Client: An arginine on a strand of the target, a lipoprotein SmpA/OmlA domain-containing protein, is surrounded by side chains from my nanobody. The target sequence is: MLSRCDLIKGAAVALLILSTQGAWAQETKMNLFKIVTIKDEIVVGLSAEELQALGGNDASAVAHALAQKGDLSVWQYNVHRGPNGELQQAPTAKIGLLASASLRVEPYTTPYKIVPHP

The starting nanobody is: QVQLVESGGGLVQSGDSLRLSCTASGRSVSNYLLGWYRQAPGKRRELVADIESDGTTYYADSVKGRFTISRDNTKDTVYLQMNSLKPEDTAVYYCNALSRSTGKEYWGKGTQVTVSS

Predicted complex (target, then binder):
Amino acid sequence: MLSRCDLIKGAAVALLILSTQGAWAQETKMNLFKIVTIKDEIVVGLSAEELQALGGNDASAVAHALAQKGDLSVWQYNVHRGPNGELQQAPTAKIGLLASASLRVEPYTTPYKIVPHP
Amino acid sequence: QVQLVESGGGLVQSGDSLRLSCTASGRSVSNYLLGWYRQAPGKRRELVADIESDGTTYYADSVKGRFTISRDNTKDTVYLQMNSLKPEDTAVYYCNALSRSTGKEYWGKGTQVTVSS
């Protein structure tokens, strides 16, 4: 128990602190996409890792994966007023996108700070 | 596109109340963040209050307890009830509608509120 606690403090604490170090200096970049349907437009966000899991890095990868799988579970990104009065583009709900011939995926750029999803 | 038309501004005395209205046309704004901003001469435009589609409100500290924002989604209208008005509330009040899903913003042309002492 004591040697395990000391090992955890020496090695595991250094590894557990990785999330607090600037060693991850790159902020997680969220890639935003506009989902255009006949009825509406919404914004969703995916990380680079999530895009790679879909087989690419852009809107085409999202559209292709959606058509191939039939559906995707993604975070919807809405504009939200933060607690200090600033507007942010932030994840609000994890939603199901259903494939449709009329659905288009476009890249999206926001003037607001983007908050990473959980 | 969304067009916003404000009404209800005017000249009142300190301590009076006014109710501003802003009606949207062109498309429904039921899923928009609706708000009121104001700009006094020589000052930057500042947020007064906004209200989300679910009714969640935010107020600037300078108006808390005196102003109340509300919305009627069936009429695509947002209201600002301004009680206990002070000369420092004198400004042009602008309606704002922001699409929460795309970030697109629309502004009204403004309505003048003047509060004399």

Consultant: That arginine is R81, numbering sequentially along each chain rather than by an antibody scheme. The binder's Y37, L47, D50 and Y58 gather around it, while its CDR3 loop reaches toward target V43 and V79. No binder here has been made or tested, and every structure and outcome is a prediction.

Client: The first step is R100L in CDR3. The arginine rests against target N78 and shares a backbone hydrogen bond with V79. Is the mutation likely to hurt the interaction?

Consultant: Yes, it is predicted to hurt, so the start remains the working design. The variant has no reliable placement on the target. Leucine may be too greasy and branched for a spot beside a polar asparagine.

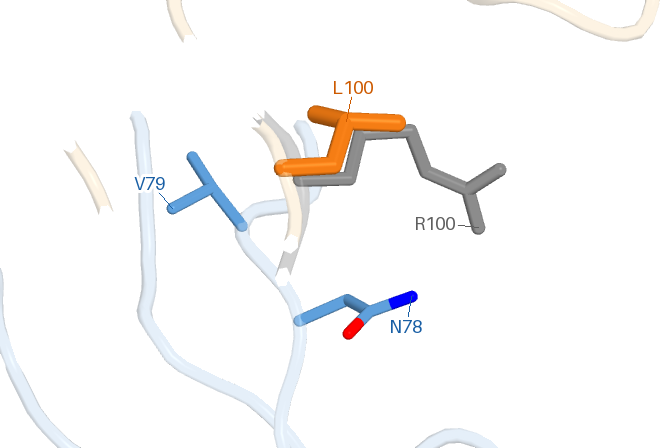
R100L beside target N78 and V79, with the old side chain gray, the new one orange and target residues blue. Throughout, dashed lines are the polar contacts of just the one model drawn; the text counts only contacts that most of the models share.

Client: Would Y58I/G103P lose grip? Y58, in CDR2, lies against target R81 and G85, and G103, in CDR3, grazes target V79, Y108 and Y112.

Consultant: Yes, its predicted grip loosens, and its position becomes uncertain. Losing the flat ring or stiffening the loop with proline could each be responsible.

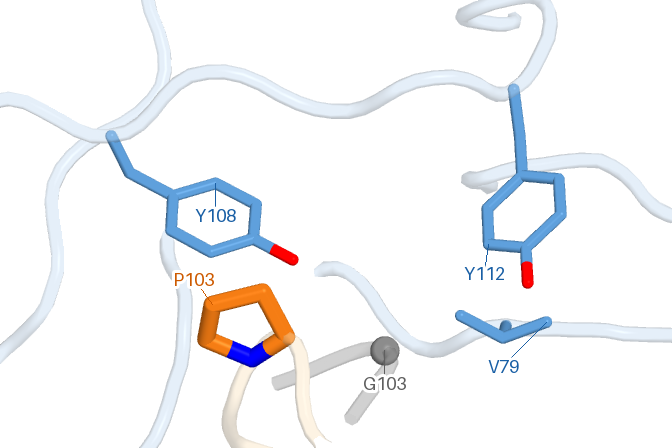
G103P near target V79, Y108 and Y112, with the variant laid onto the earlier design's pose.

Client: How does L98I affect recognition? This CDR3 leucine sits against target V79 and Y112.

Consultant: Predicted recognition looks essentially the same, so L98 stays. Isoleucine keeps V79 but loses Y112, and apparently serves about as well as a hydrophobic partner for the valine.

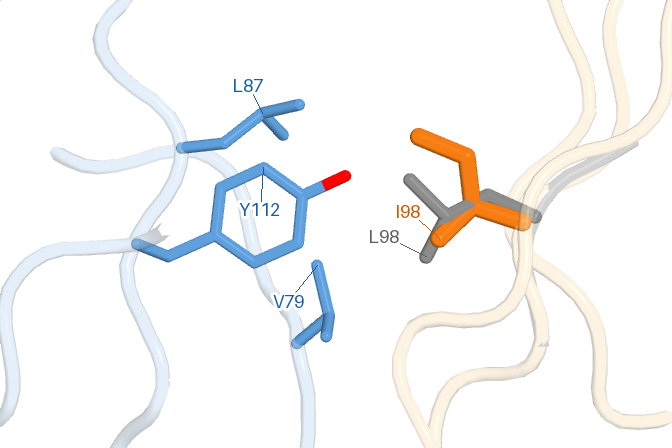
L98I with target V79, L87 and Y112.

Client: Binder S101 hydrogen-bonds to the backbone of target E41, leans on I42 and pairs backbone to backbone with V43. Does S101A hurt?

Consultant: No, the interaction probably stays the same, and serine is kept. Alanine only brushes those residues and target N78 and Q89, which suggests the serine hydroxyl is dispensable.

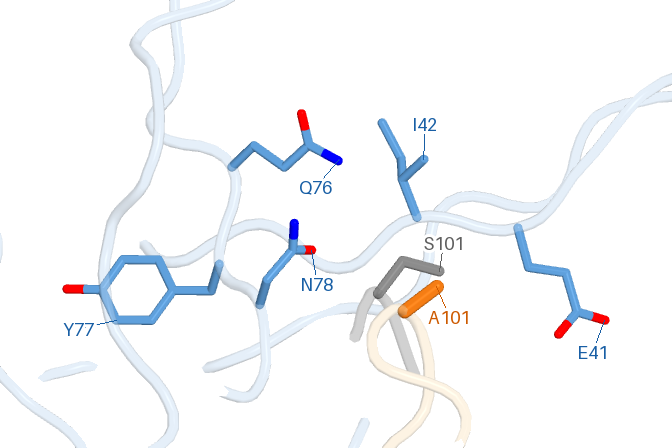
S101A near target E41, I42 and N78.

Client: Would L98K, replacing the leucine against target V79 and Y112, loosen the grip?

Consultant: No, the predicted grip tightens, and this becomes the working design. Lysine lies against target L87, binder S101 gains a backbone hydrogen bond to target Q89, and binder T102 settles against target Y108. Those gains may outweigh the drawback of a positive charge close to target R81.

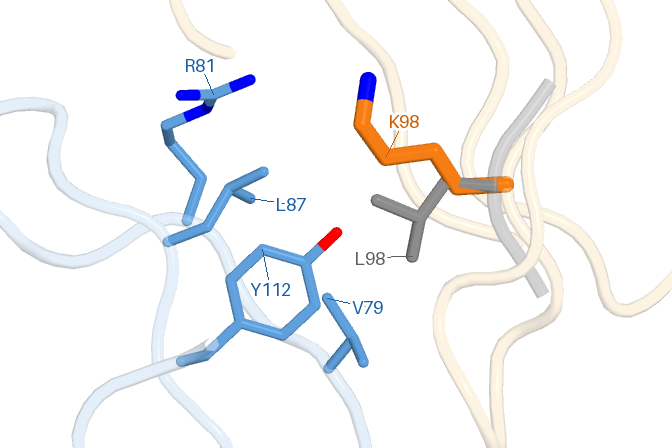
L98K among target V79, R81, L87 and Y112.

Client: D50 in CDR2 forms a salt bridge with target R81. What does D50L do to recognition?

Consultant: It suffers badly in the prediction, and no dependable binding arrangement emerges. Leucine cannot balance the arginine's charge, so it probably removes an anchor of the complex.

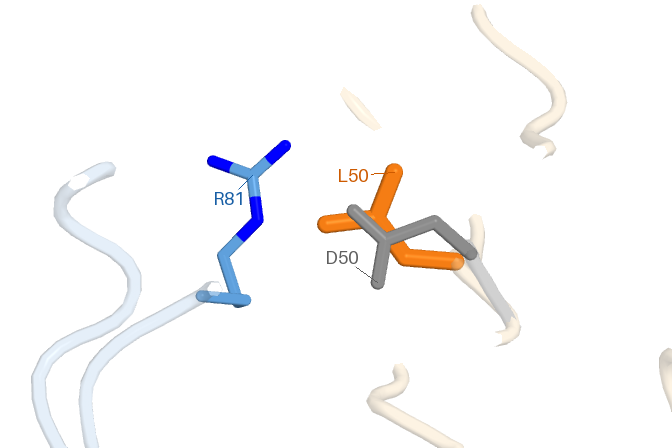
D50L beside target R81, with the variant laid onto the earlier design's pose.

Client: Is S101E likely to hurt? The serine now touches target I42 and hydrogen-bonds with E41 and Q89.

Consultant: Yes, the predicted damage is severe, with no trustworthy placement. Glutamate may be too long for this spot, and it brings negative charge near target E41.

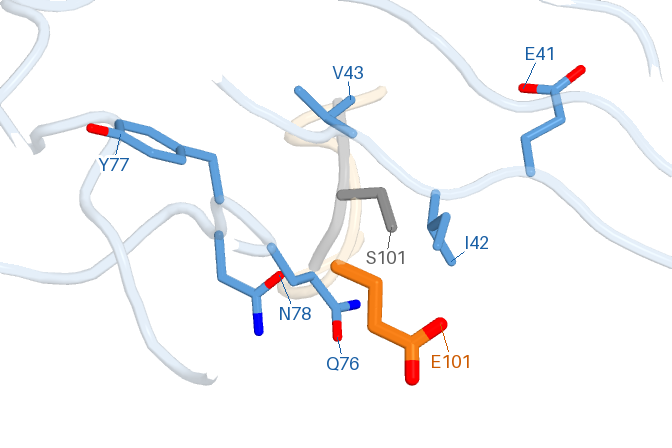
S101E near target E41, I42 and V43.

Client: Would Y58F lose grip, given that the tyrosine lies against target R81 and G85?

Consultant: No, the computed grip holds level, and Y58 stays. Phenylalanine makes the same contacts, so the ring seems to matter more than the hydroxyl. Flat aromatic rings are good partners for arginine.

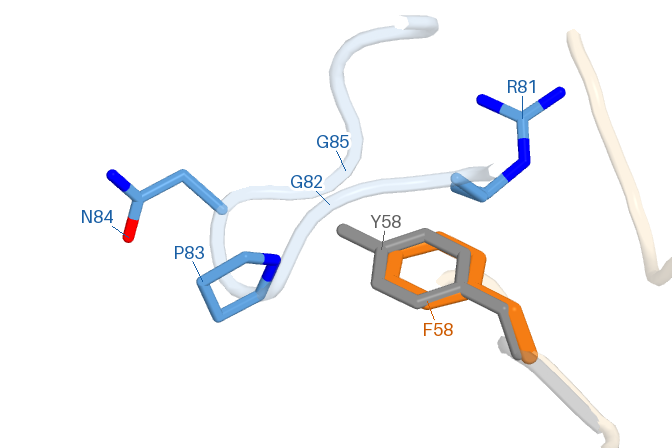
Y58F against target R81 and G85.

Client: T102, in CDR3, rests on target Y108 and hydrogen-bonds to it through the backbone. How does T102Y affect recognition?

Consultant: Predicted recognition suffers, and the binder's position is left in doubt. A large, rigid ring may not fit where the compact threonine does.

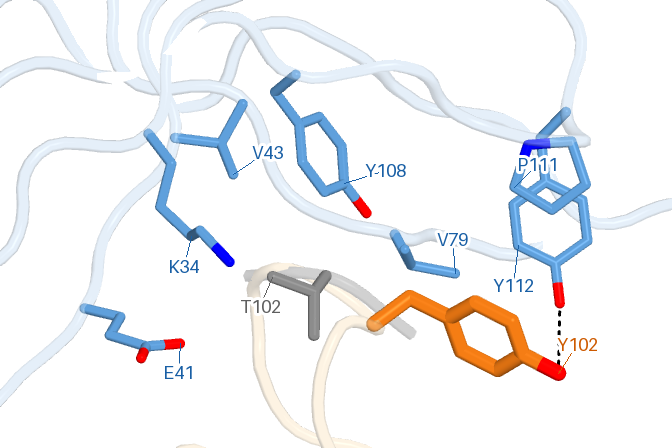
T102Y near target E41, V43, Y108 and Y112.

Client: Does Y58S/S101Q hurt? It changes the ring against target R81 and G85, and the serine touching target E41, I42 and Q89.

Consultant: Yes, it is predicted to hurt greatly, and no convincing complex forms. Serine cannot cover the arginine as a ring does, and glutamine may crowd position 101, but this step cannot separate the two effects.

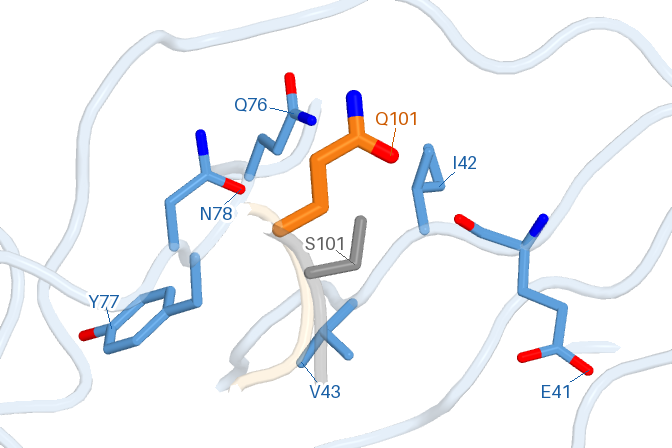
S101Q near target E41, I42 and V43.

Client: Would R100Q lose grip? The arginine still touches target N78 and pairs with the backbone of V79.

Consultant: No, the modelled grip tightens, making this the working design. Glutamine keeps the pairing and adds a side-chain hydrogen bond to the V79 backbone, a likely reason, since an amide suits an exposed strand edge. Binder E52 also bonds to the target R81 backbone, and binder K98 reaches target Y112. Binder T102 shifts its packing from target Y108 to E41, and binder S101 releases target Q89.

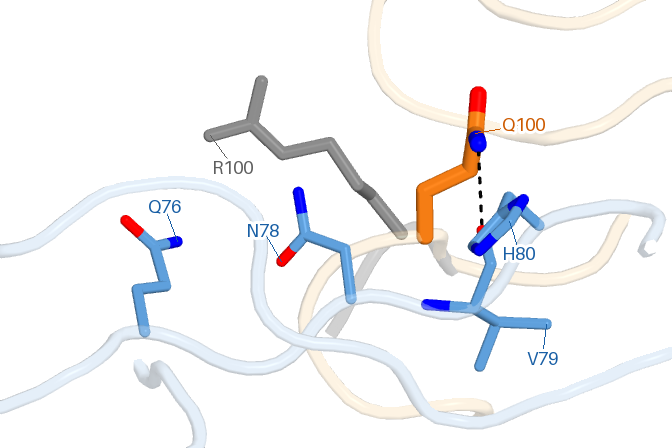
R100Q alongside target N78, V79 and H80.

Client: What about recognition with Y58G, which removes the side chain lying against target R81 and G85?

Consultant: Predicted recognition falls sharply. Glycine hardly reaches R81, and binder L33 replaces K98 against target L87. Set beside the phenylalanine result, this points to the ring as an important support.

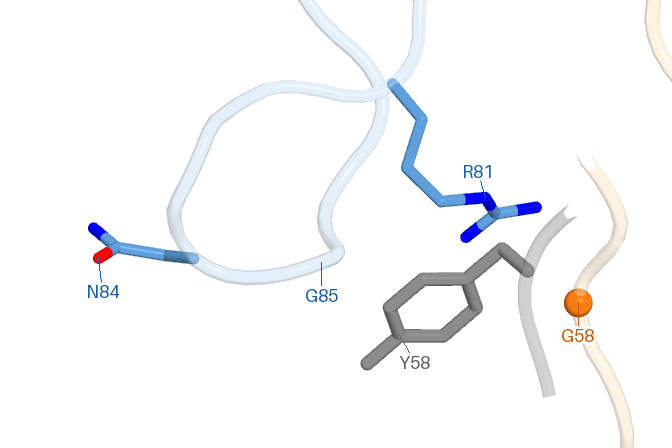
Y58G near target R81, N84 and G85.

Client: Is E52D/S101T likely to hurt? E52, in CDR2, touches target H80 and bonds to the R81 backbone. S101 now only skims the target around E41, V43 and Q89.

Consultant: No, the interaction probably stays the same, and neither mutation is kept. The shorter aspartate only grazes H80, threonine makes light contact, and binder K98 loses target Y112. The contacts don't explain why those losses cost so little.

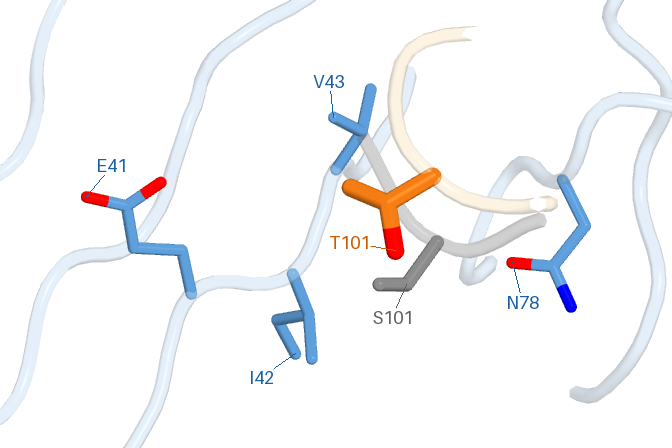
S101T near target E41, I42, V43 and N78.

Client: Would K98I/T102I lose grip? K98 touches target L87 and Y112, hydrogen-bonding to the latter. T102 touches target E41 and has a backbone hydrogen bond with Y108.

Consultant: No, the predicted grip tightens greatly, and both mutations enter the working design. I98 rests on target V79, and I102 spreads across target E41, I42 and V43 while keeping the Y108 bond. Binder L47 is back against target R81. Burying more hydrophobic surface and removing a positive charge near R81 could both help, so neither mutation can take the credit alone.

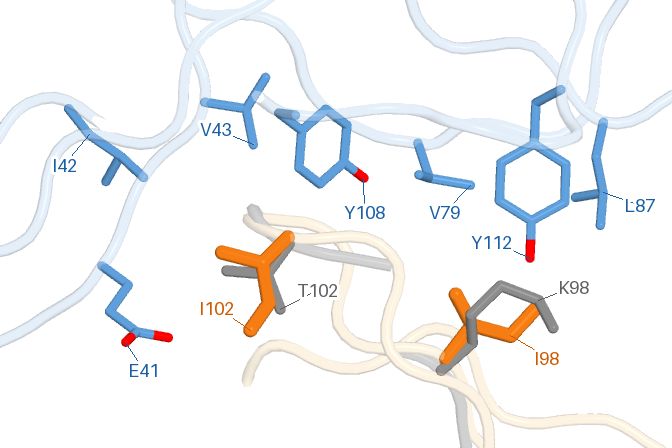
T102I and K98I among target E41, I42, V43, V79 and Y108.

Client: On this working design, how does D50L affect recognition? The aspartate still has its salt bridge to target R81.

Consultant: Predicted recognition again suffers heavily. Leucine makes only glancing contact with target R81 and L87. Binder Y37 and L47 lose R81, and binder E52 no longer rests against target H80. New contacts from binder L33 to target L87 and binder Q100 to target H80 don't compensate. The salt bridge seems to organise its neighbours.

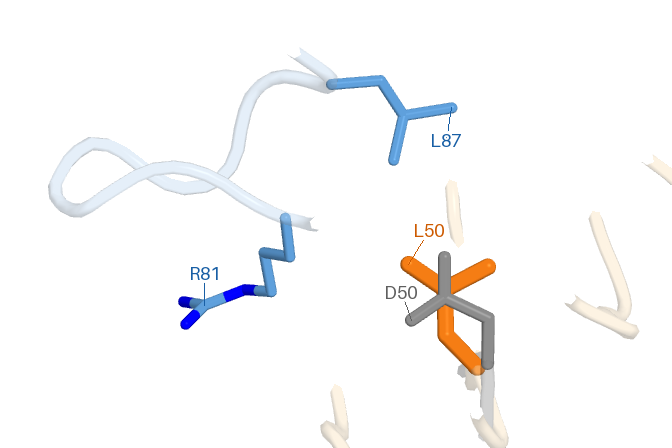
D50L near target R81 and L87.

Client: Does D50R/S101D hurt? It replaces that same salt-bridging aspartate and the serine now paired with the backbone of target V43.

Consultant: Yes, it is expected to hurt badly, and the binder finds no credible position. R50 would face the like charge of target R81, and D101 could be repelled by target E41. Either or both may be at fault.

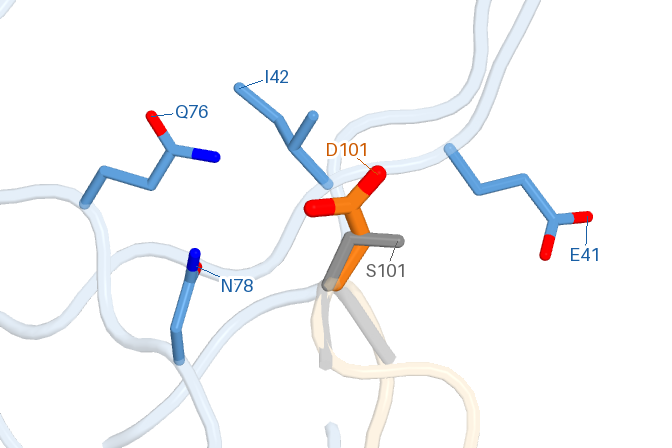
S101D near target E41, I42 and N78.

Client: Would E52S/Y58L lose grip? E52 lies against target H80 and hydrogen-bonds to it and the R81 backbone, while Y58 covers target R81 and G85.

Consultant: Yes, the computed grip loosens greatly. Serine makes no lasting contact, and leucine keeps R81 but misses G85. Binder L47 and I98 also lose target R81 and V79, respectively. Shorter reach at 52 and the missing ring at 58 are both plausible causes.

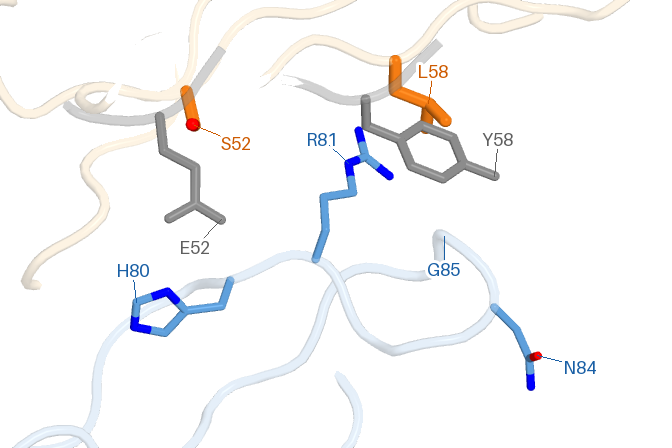
Y58L and E52S near target H80, R81 and G85.

Client: L33, in CDR1, only just reaches target L87. How does L33R affect recognition?

Consultant: Recognition is predicted to suffer. Arginine lies against L87, and binder Q100 gains a hydrogen bond to target H80, but the new positive charge sits close to target R81. Repulsion may explain why binder Y37 and L47 lose R81 and binder Y58 loses target G85.

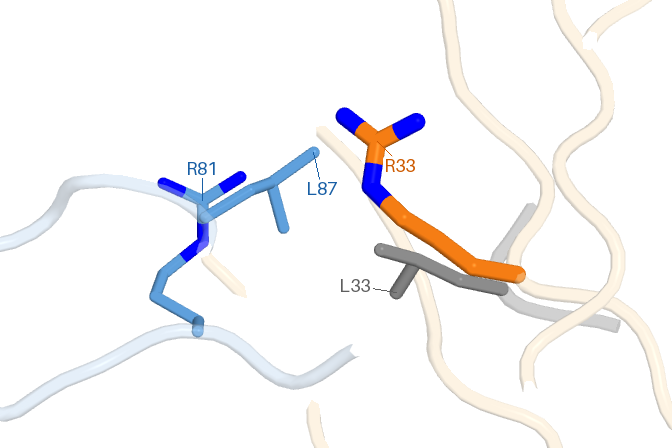
L33R near target R81 and L87.

Client: Is S101T alone likely to hurt? The serine's contact is its backbone pairing with target V43.

Consultant: No, the interaction probably stays the same, and S101 is kept. Threonine preserves the pairing, as might be expected for a small side chain at a position that works through its backbone.

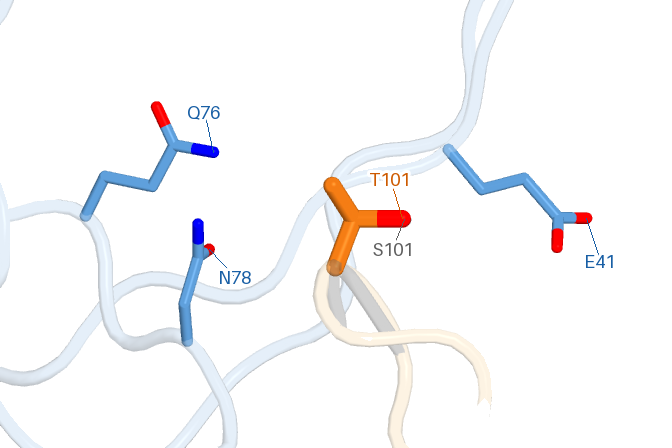
S101T near target E41, Q76 and N78.

Client: Which design comes out best overall?

Consultant: The one carrying L98I/R100Q/T102I relative to the start. It is predicted to bind far better, with a confidently modelled interface. Its sequence is: QVQLVESGGGLVQSGDSLRLSCTASGRSVSNYLLGWYRQAPGKRRELVADIESDGTTYYADSVKGRFTISRDNTKDTVYLQMNSLKPEDTAVYYCNAISQSIGKEYWGKGTQVTVSS

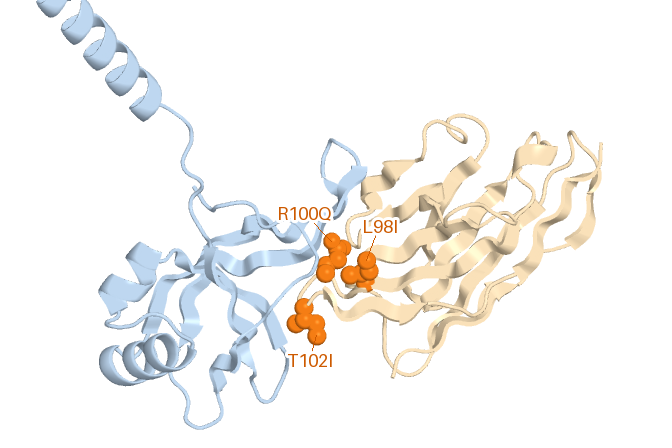
The whole final complex, with the target pale blue, the binder pale orange and side chains that differ from the start as orange spheres.

Client: So what does this target want from a binder?

Consultant: Around target R81, the predictions favor aspartate at binder position 50 for the salt bridge and an aromatic ring, tyrosine or phenylalanine, at 58. Binder Y37 and L47 support that site, though neither is varied here. Binder E52 reaches target H80 and the R81 backbone, although aspartate is tolerated there alongside S101T.

In CDR3, they favor glutamine at 100 to hydrogen-bond with the target V79 backbone, and a small, uncharged residue at 101 beside target V43. They also favor isoleucines at 98 and 102 as a pair, covering target V79 and the stretch from E41 to V43.

They argue against losing the charge at binder position 50 or the ring at 58, and against arginine at 33, leucine at 100, glutamate at 101 and tyrosine at 102. Positive charge near target R81 calls for caution, but lysine's predicted advantage over leucine at 98 suggests that other contacts can outweigh it.